Fitting a nanobody to a ToxN/AbiQ family toxin

A surface that mixes aromatic rings with charged side chains poses a double problem: a binder must cover the rings without stranding the charges away from water. The site considered here, on a type III toxin-antitoxin system toxin of the ToxN/AbiQ family from Bacillota, was such a surface. All structures and binding effects described below were predicted by computation, not measured at the bench.

Target sequence: MKIHLKDNKIALYDIESDYRQYLFQYDFRVNLKLGRRFVGIIVGIEDYTYFIPLTSKPLRKNGKRRNPRTTVEIYNESHEIIAALLINNMIPVPQGVYKRIDINNDKYKDYLNNEYIYLKKQSTREEIERKINNVVNAVFVKKDEFLTSFCCDYLKLQALCDQ

Starting nanobody: QVQLQESGGGLVQAGGSLRLSCAASGSSITDYFMGWYRQAPGKQRELVAHSGPLGVTDYADSVKGRFTISRDNAKNTVYLQMNSLKPEDTAVYYCNAVLVDDDGEWTQYWGQGTQVTVSS

Folding the sequences together gives this model.
């Protein structure tokens, strides 16, 4: 299975909390964050549009780095980690639940620009594609026990997305 | 921290029924995502059924219409009613509890498992 980023231009998106709450009822791995904007990127995977969340907490609560098979670390110009892209928590999204963030007019403009600059790098986009392809292959083809249990249940969520 | 103890497994003829119980202690299961998994010899552990904290349930395709998950928060217990059992349902059945935080990190707790054997 080969994955291509549908949009040659990386952009930041926000998604509706009602949609996240709907999916969470069926899969605990869906990141449910009430009361604030949920930021990420949009990619195309076969017939589905997927949202991949960014976290501003790039390390785990115990201070250790997140799983490298499913995580893309985002760095600032001083080579400090500032965010992480969480492929394991990616979810399929229908039209109407996601909206592009206008970074230039956002009150968090500087922070979002730091993420955006790193995400636009060709090497970052290649890493994103490679890790998505590896996760999809591990879950759908190899049925890897750990990654299947760690990642969202993509087939179930696709069925919920189609409703 | 929650501890889980399964019971109710055993030997049953095809077409029969069993009810598995999962008694929880140490914490209330009210806020937990509860589930039943099973593992047959030589196979990977698979989800059978789950019940979210708001009471929404879901099932693996292979057990839909035959198995029912339920929870009794007052007894701190989760059940799996298994009807119309088939030899392919033979497995060790595990109770699972998951607590999820606001940042999407989660902690899982597992019971010791209970054997279900369905004879033809």
């Amino acid at each position: 299975m080969k994955i291509h980023l549908k949009d040659n231009k990386i952009a930041l998106y926000d998604i509706e909390s009602d949609y996240r709450q709907y999916l969470f009822q069926y899969d605990f791995r869906v990141n449910l964050k009430l009361g604030r904007r949920f930021v990420g990127i949009i990619v195309g995977i076969e017939d589905y549009t997927y949202f991949i969340p960014l976290t501003s907490k790039p390390l785990r609560k115990n201070g250790k780095r997140r799983n490298p098979r499913t995580t893309v670390e985002i760095y600032n110009e001083s080579h400090e980690i500032i965010a992480a892209l969480l492929i394991n928590n990616m979810i399929p999204v229908p039209q109407g639940v996601y909206k592009r963030i206008d970074i230039n007019n956002d009150k968090y403009k500087d922070y979002l620009n730091n993420e955006y600059i790193y995400l636009k790098k060709q090497s970052t986009r290649e890493e994103i594609e490679r890790k998505i392809n590896n996760v999809v292959n591990a879950v759908f083809v190899k049925k890897d026990e750990f990654l299947t249990s760690f990642c969202c249940d993509y087939l179930k969520l696709q069925a919920l997305c189609d409703q | 921290q929650v501890q889980l103890q399964e019971s109710g497994g055993g030997l049953v003829q095809a077409g029969g029924s069993l009810r598995l119980s999962c008694a929880a202690s140490g914490s209330s299961i009210t806020d937990y995502f509860m589930g039943w998994y099973r593992q047959a010899p030589g196979k990977q552990r698979e989800l059978v059924a789950h019940s979210g904290p708001l009471g929404v349930t879901d099932y693996a395709d292979s057990v839909k219409g035959r198995f029912t998950i339920s929870r009794d928060n007052a007894k701190n217990t989760v059940y799996l009613q298994m009807n119309s059992l088939k030899p392919e349902d033979t497995a060790v059945y595990y109770c699972n509890a998951v607590l999820v935080d606001d940042d999407g990190e989660w902690t899982q707790y597992w019971g010791q498992g209970t054997q279900v054997t369905v004879s033809s």

Residues are numbered sequentially along each chain, not by an antibody scheme. Each step was made on the best design so far, called the baseline, and compared with it.

The opening step combined V98Y, V100I and W106F in CDR3, and the modelled interface deteriorated sharply. The binder's Val98, Val100 and Trp106 had all rested against target Phe28, with Trp106 also reaching Phe150. The variant had no reliable pose. Enlarging both valines while shrinking the tryptophan may have spoiled the fit around Phe28, but no single substitution could be blamed.

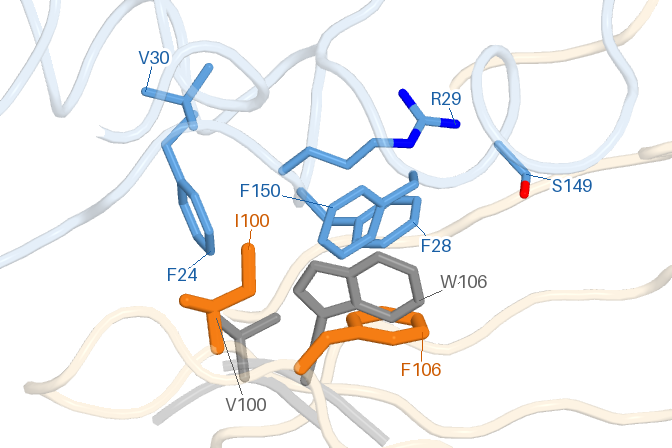
W106F and V100I near target Phe24, Phe28, Arg29 and Phe150, with old side chains gray, new ones orange and target residues blue. Here and below, any dashes link polar atoms that lie close in one sampled model; the text follows the consensus of the predictions, so the two can differ.

F33L, H50I and D102S together came out far behind in the prediction. In the baseline, Phe33 of CDR1 lay against target Gln25 and Phe28, His50 of CDR2 grazed Gln25, Tyr26 and Lys156, and Asp102 of CDR3 leaned on Lys33. The variant could not be placed with confidence, and the effects of losing a ring, a polar group and a charge could not be separated.

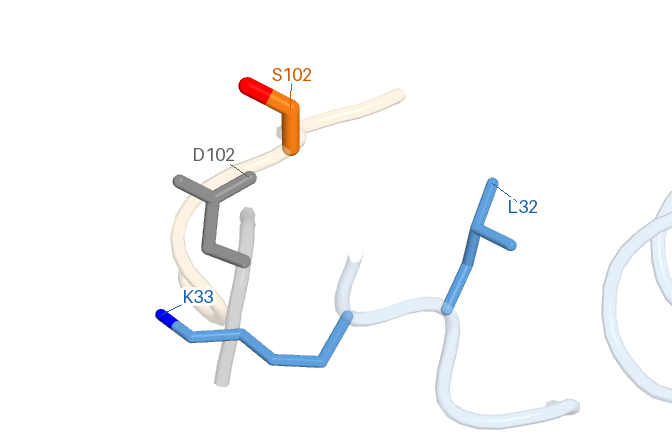
D102S near target Leu32 and Lys33, with the variant superimposed on the earlier design's pose.

V98S alone was computed to be unfavorable. Binder Val98 had offered a branched hydrocarbon surface to target Phe28, and with serine no dependable pose emerged. A small hydroxyl-bearing side chain is probably a poor cover for that ring.

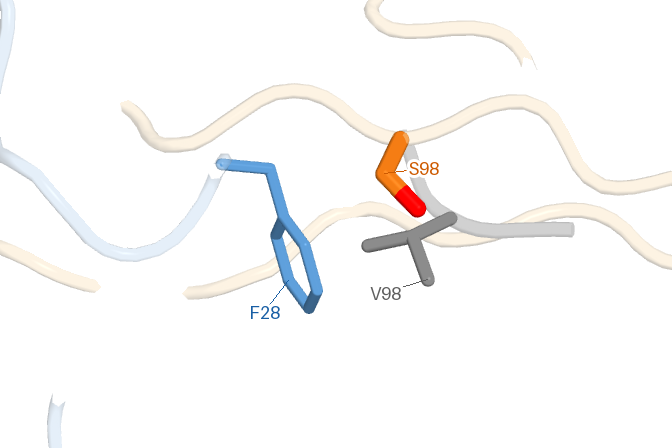
V98S beside target Phe28.

With D58G in CDR2, the modelled interface deteriorated. Binder Asp58 had packed against target Tyr26 and formed a salt bridge with Lys156, whereas glycine kept no lasting contact. Losing both the charge pairing and the packing plausibly explained the cost.

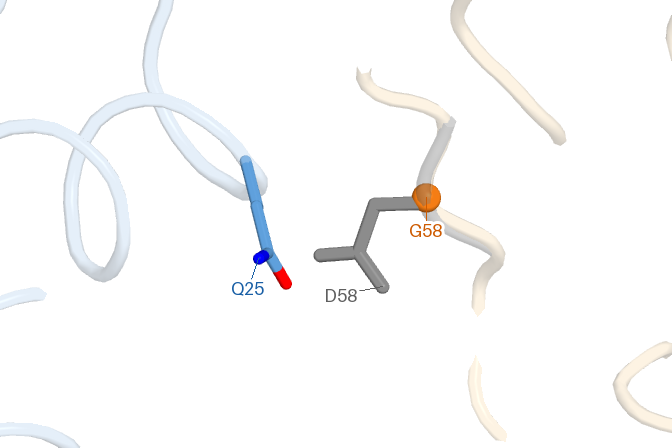
D58G with target Gln25, the old binder superimposed on the new pose.

F33K was computed to be strongly unfavorable. It replaced the binder ring lying on target Gln25 and Phe28 with a flexible, positively charged chain, and the binding pose became uncertain. Burying a charge beside an aromatic patch could be expensive, as could losing the ring itself.

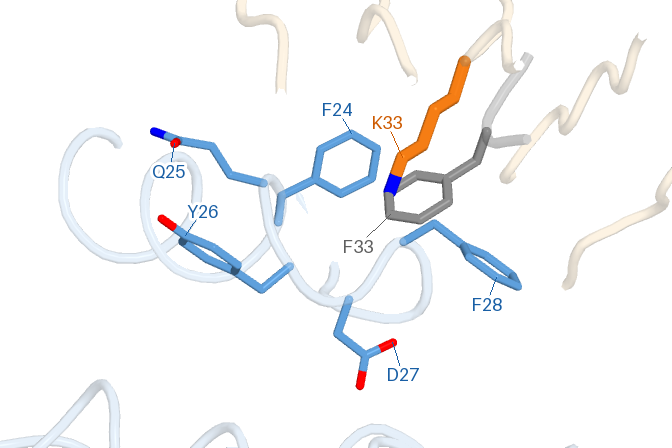
F33K beside the target stretch from Phe24 to Phe28.

F33L, now on its own, fell far behind in the prediction. Leucine kept the position hydrophobic, yet no trustworthy pose replaced the phenylalanine's contacts with target Gln25 and Phe28. Charge therefore could not be the whole explanation at this position.

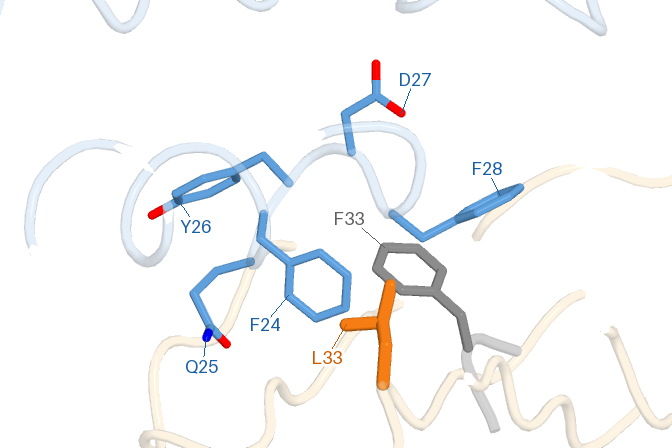
F33L beside the target stretch from Phe24 to Phe28.

The modelled interface also deteriorated greatly with F33I, which again left the binder without a well-defined placement. Taken with lysine and leucine, isoleucine suggested that target Gln25 and Phe28 needed a broad, flat partner that an aliphatic chain could not supply. The starting design remained the baseline.

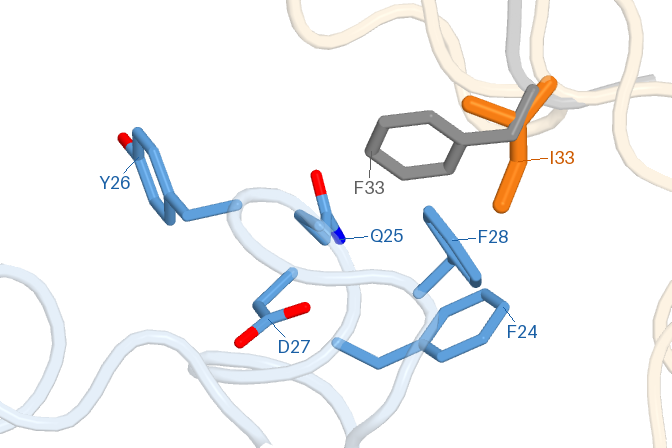
F33I beside the target stretch from Phe24 to Phe28.

G104N in CDR3 came out ahead in the prediction. Binder Gly104 had only brushed target Asn31, while asparagine packed against Asn31 and Leu32 and hydrogen-bonded to the Leu32 backbone. A side chain here apparently reached surface that glycine had left unused, and Asn104 entered the baseline.

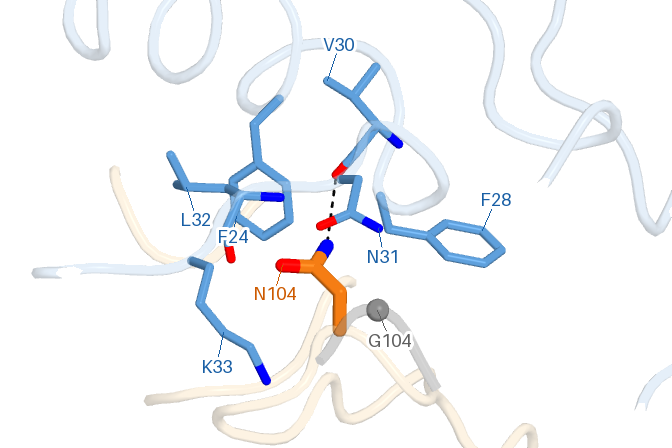
G104N among target residues including Asn31, Leu32 and Lys33.

N104Y, at the same position, was computed to be favorable and was carried forward. Tyrosine gave up the contacts with target Leu32 but kept Asn31 and extended to Phe38, Pro53, Leu86 and Asn89. Nearby, binder Asp101 gained a backbone hydrogen bond to target Asn31, and binder Asp103 gained one to Arg66 while losing its packing and salt bridge with Lys61. A large ring against this partly hydrophobic surface seemed to be worth more than the interactions surrendered.

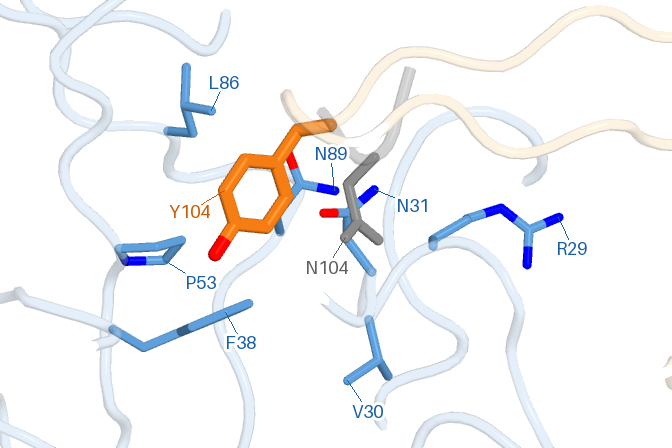
N104Y with target Asn31, Phe38, Pro53, Leu86 and Asn89.

The combination of F33Y, V98M and Y104N was computed to be highly unfavorable. Binder Phe33, by now lying on target Phe24 and Phe28, acquired a hydroxyl, Val98 beside Phe28 became a longer chain, and the ring at 104 was removed. No credible pose resulted. Reversing the previous gain probably contributed, but asparagine had supported a pose before, so the other substitutions may have added to the damage.

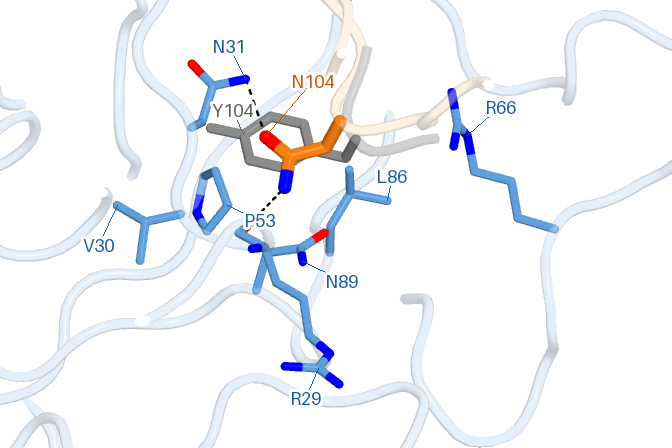
Y104N near target Asn31, Pro53, Arg66, Leu86 and Asn89.

D103N in CDR3 came out level in the prediction. The neutral amide lost the salt bridge to target Lys57, but kept the packing there and the backbone hydrogen bond to Arg66, and added a further hydrogen bond to Arg66. Binder Tyr104 meanwhile traded target Phe38 for Arg20 and Thr55. Gains and losses may have cancelled, and the baseline kept Asp103.

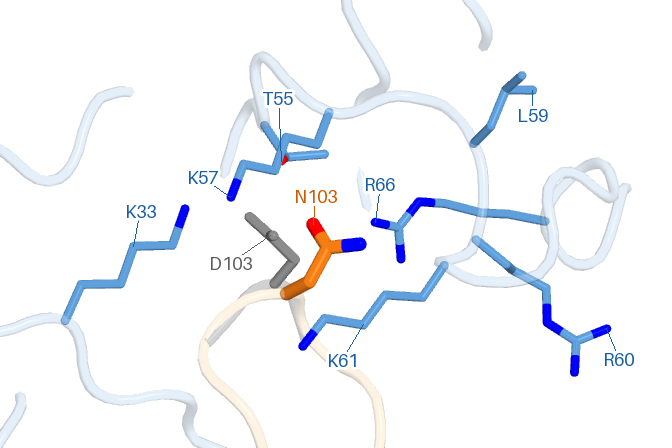
D103N among target residues including Thr55, Lys57 and Arg66.

With D31S and F33W in CDR1 and G52A in CDR2, the modelled interface improved, and all three were retained. Binder position 31 had no persistent target contact before or after. Trp33 preserved the packing on target Phe24 and Phe28, added Asp27, and hydrogen-bonded to the Phe24 backbone, as an indole can and a phenyl ring cannot. Ala52 reached target Gln25, which glycine had not. Elsewhere, binder Pro53 met target Phe24 and binder Asp103 hydrogen-bonded to Thr55, while binder Val100 left Phe28. Tryptophan fitted the inferred need for a flat ring, although its share of the gain was not isolated.

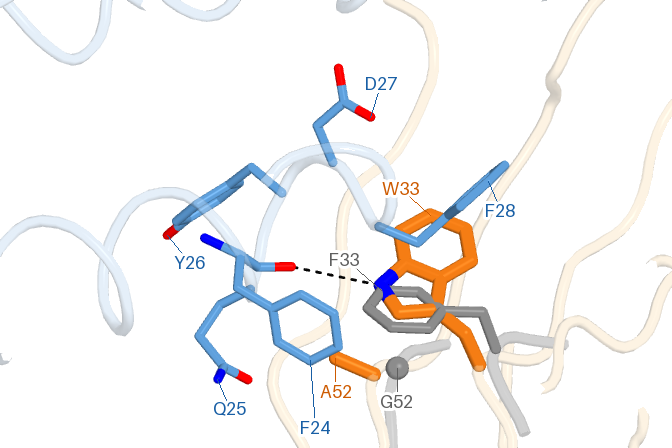
F33W and G52A along the target stretch from Phe24 to Phe28.

P53F in CDR2 was computed to be neutral and was not adopted. Proline and phenylalanine at this binder position both packed against target Phe24, so the larger ring evidently found no new partner.

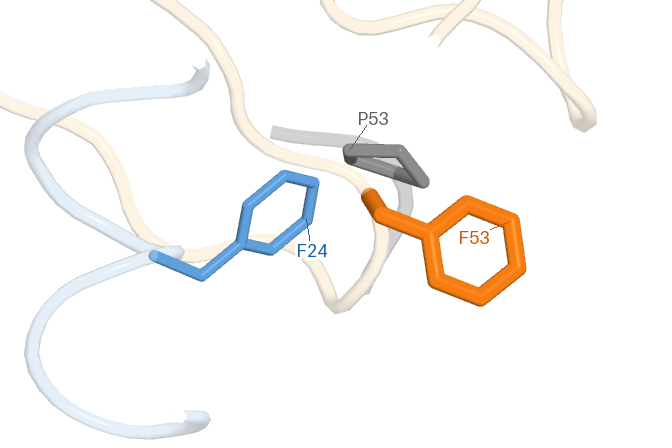
P53F beside target Phe24.

Q108E in CDR3 left the modelled interface about as good as before. Glutamine and glutamate alike only skimmed target Phe28, so the added charge probably had little to act on. Binder Val100 regained Phe28 as binder Pro53 lost Phe24, and the baseline stood.

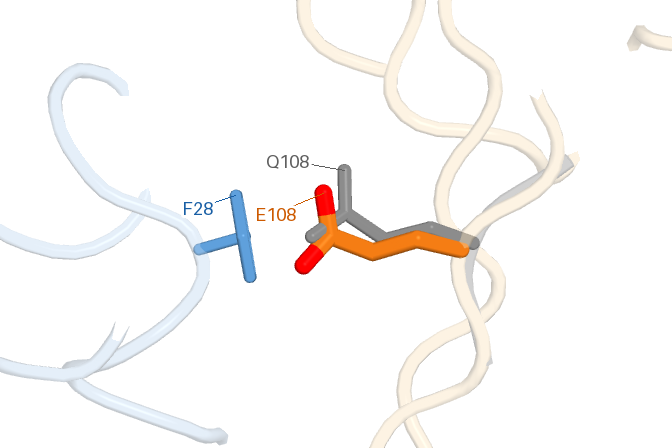
Q108E near target Phe28.

V56Y in CDR2 came out behind in the prediction. Tyrosine kept the valine's packing on target Gln25 and Tyr26 and added a hydrogen bond to Tyr26, while binder Val100 regained Phe28. However, binder Ala52 lost Gln25 and binder Pro53 lost Phe24. The bulkier ring may have displaced its own loop, so that a locally richer contact cost more than it earned. Val56 stayed.

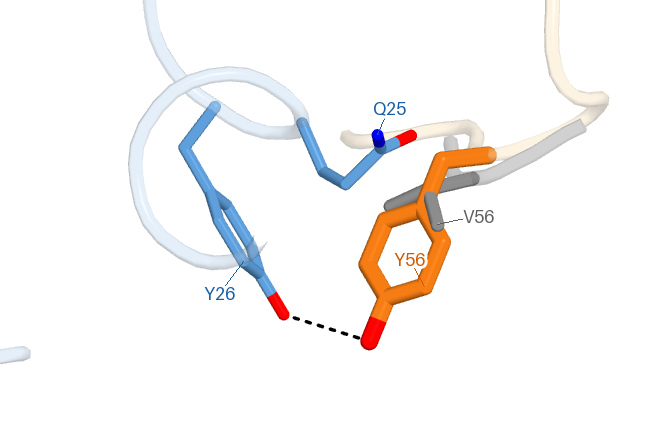
V56Y beside target Gln25 and Tyr26.

The best design overall carried D31S, F33W, G52A and G104Y. It came out far ahead of the starting nanobody in the prediction, with a confidently modelled interface.

Final nanobody: QVQLQESGGGLVQAGGSLRLSCAASGSSITSYWMGWYRQAPGKQRELVAHSAPLGVTDYADSVKGRFTISRDNAKNTVYLQMNSLKPEDTAVYYCNAVLVDDDYEWTQYWGQGTQVTVSS

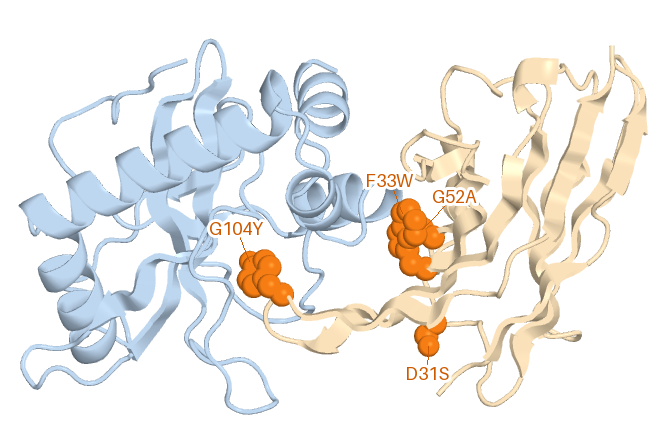
The whole final complex, with the target pale blue, the binder pale orange and side chains that differ from the start shown as orange spheres.

The predictions favored, first, close coverage of the target stretch from Phe24 to Phe28. That meant an aromatic ring at binder position 33, tryptophan in the best design, supported by the compact hydrophobic Val98 and Val100 and by Trp106, which also lay on target Arg29 and Phe150. Beside target Gln25 and Tyr26, the modest Ala52 and Val56 of the binder sufficed. Second, they favored tyrosine at binder position 104, reaching target Asn31, Phe38, Pro53, Leu86 and Asn89. Third, the favored design met the target's lysines with acidic side chains: Asp58 at Lys156, Asp101 and Glu105 at Lys61, and Asp103 at Lys57, although asparagine served about equally well at 103.

The predictions argued against lysine, leucine or isoleucine at binder position 33, serine at 98, glycine at 58 and tyrosine at 56, and against reshaping several side chains around target Phe28 at once. Extra bulk was favored where it reached unused target surface, but not where it merely repeated a contact or came at its neighbours' expense.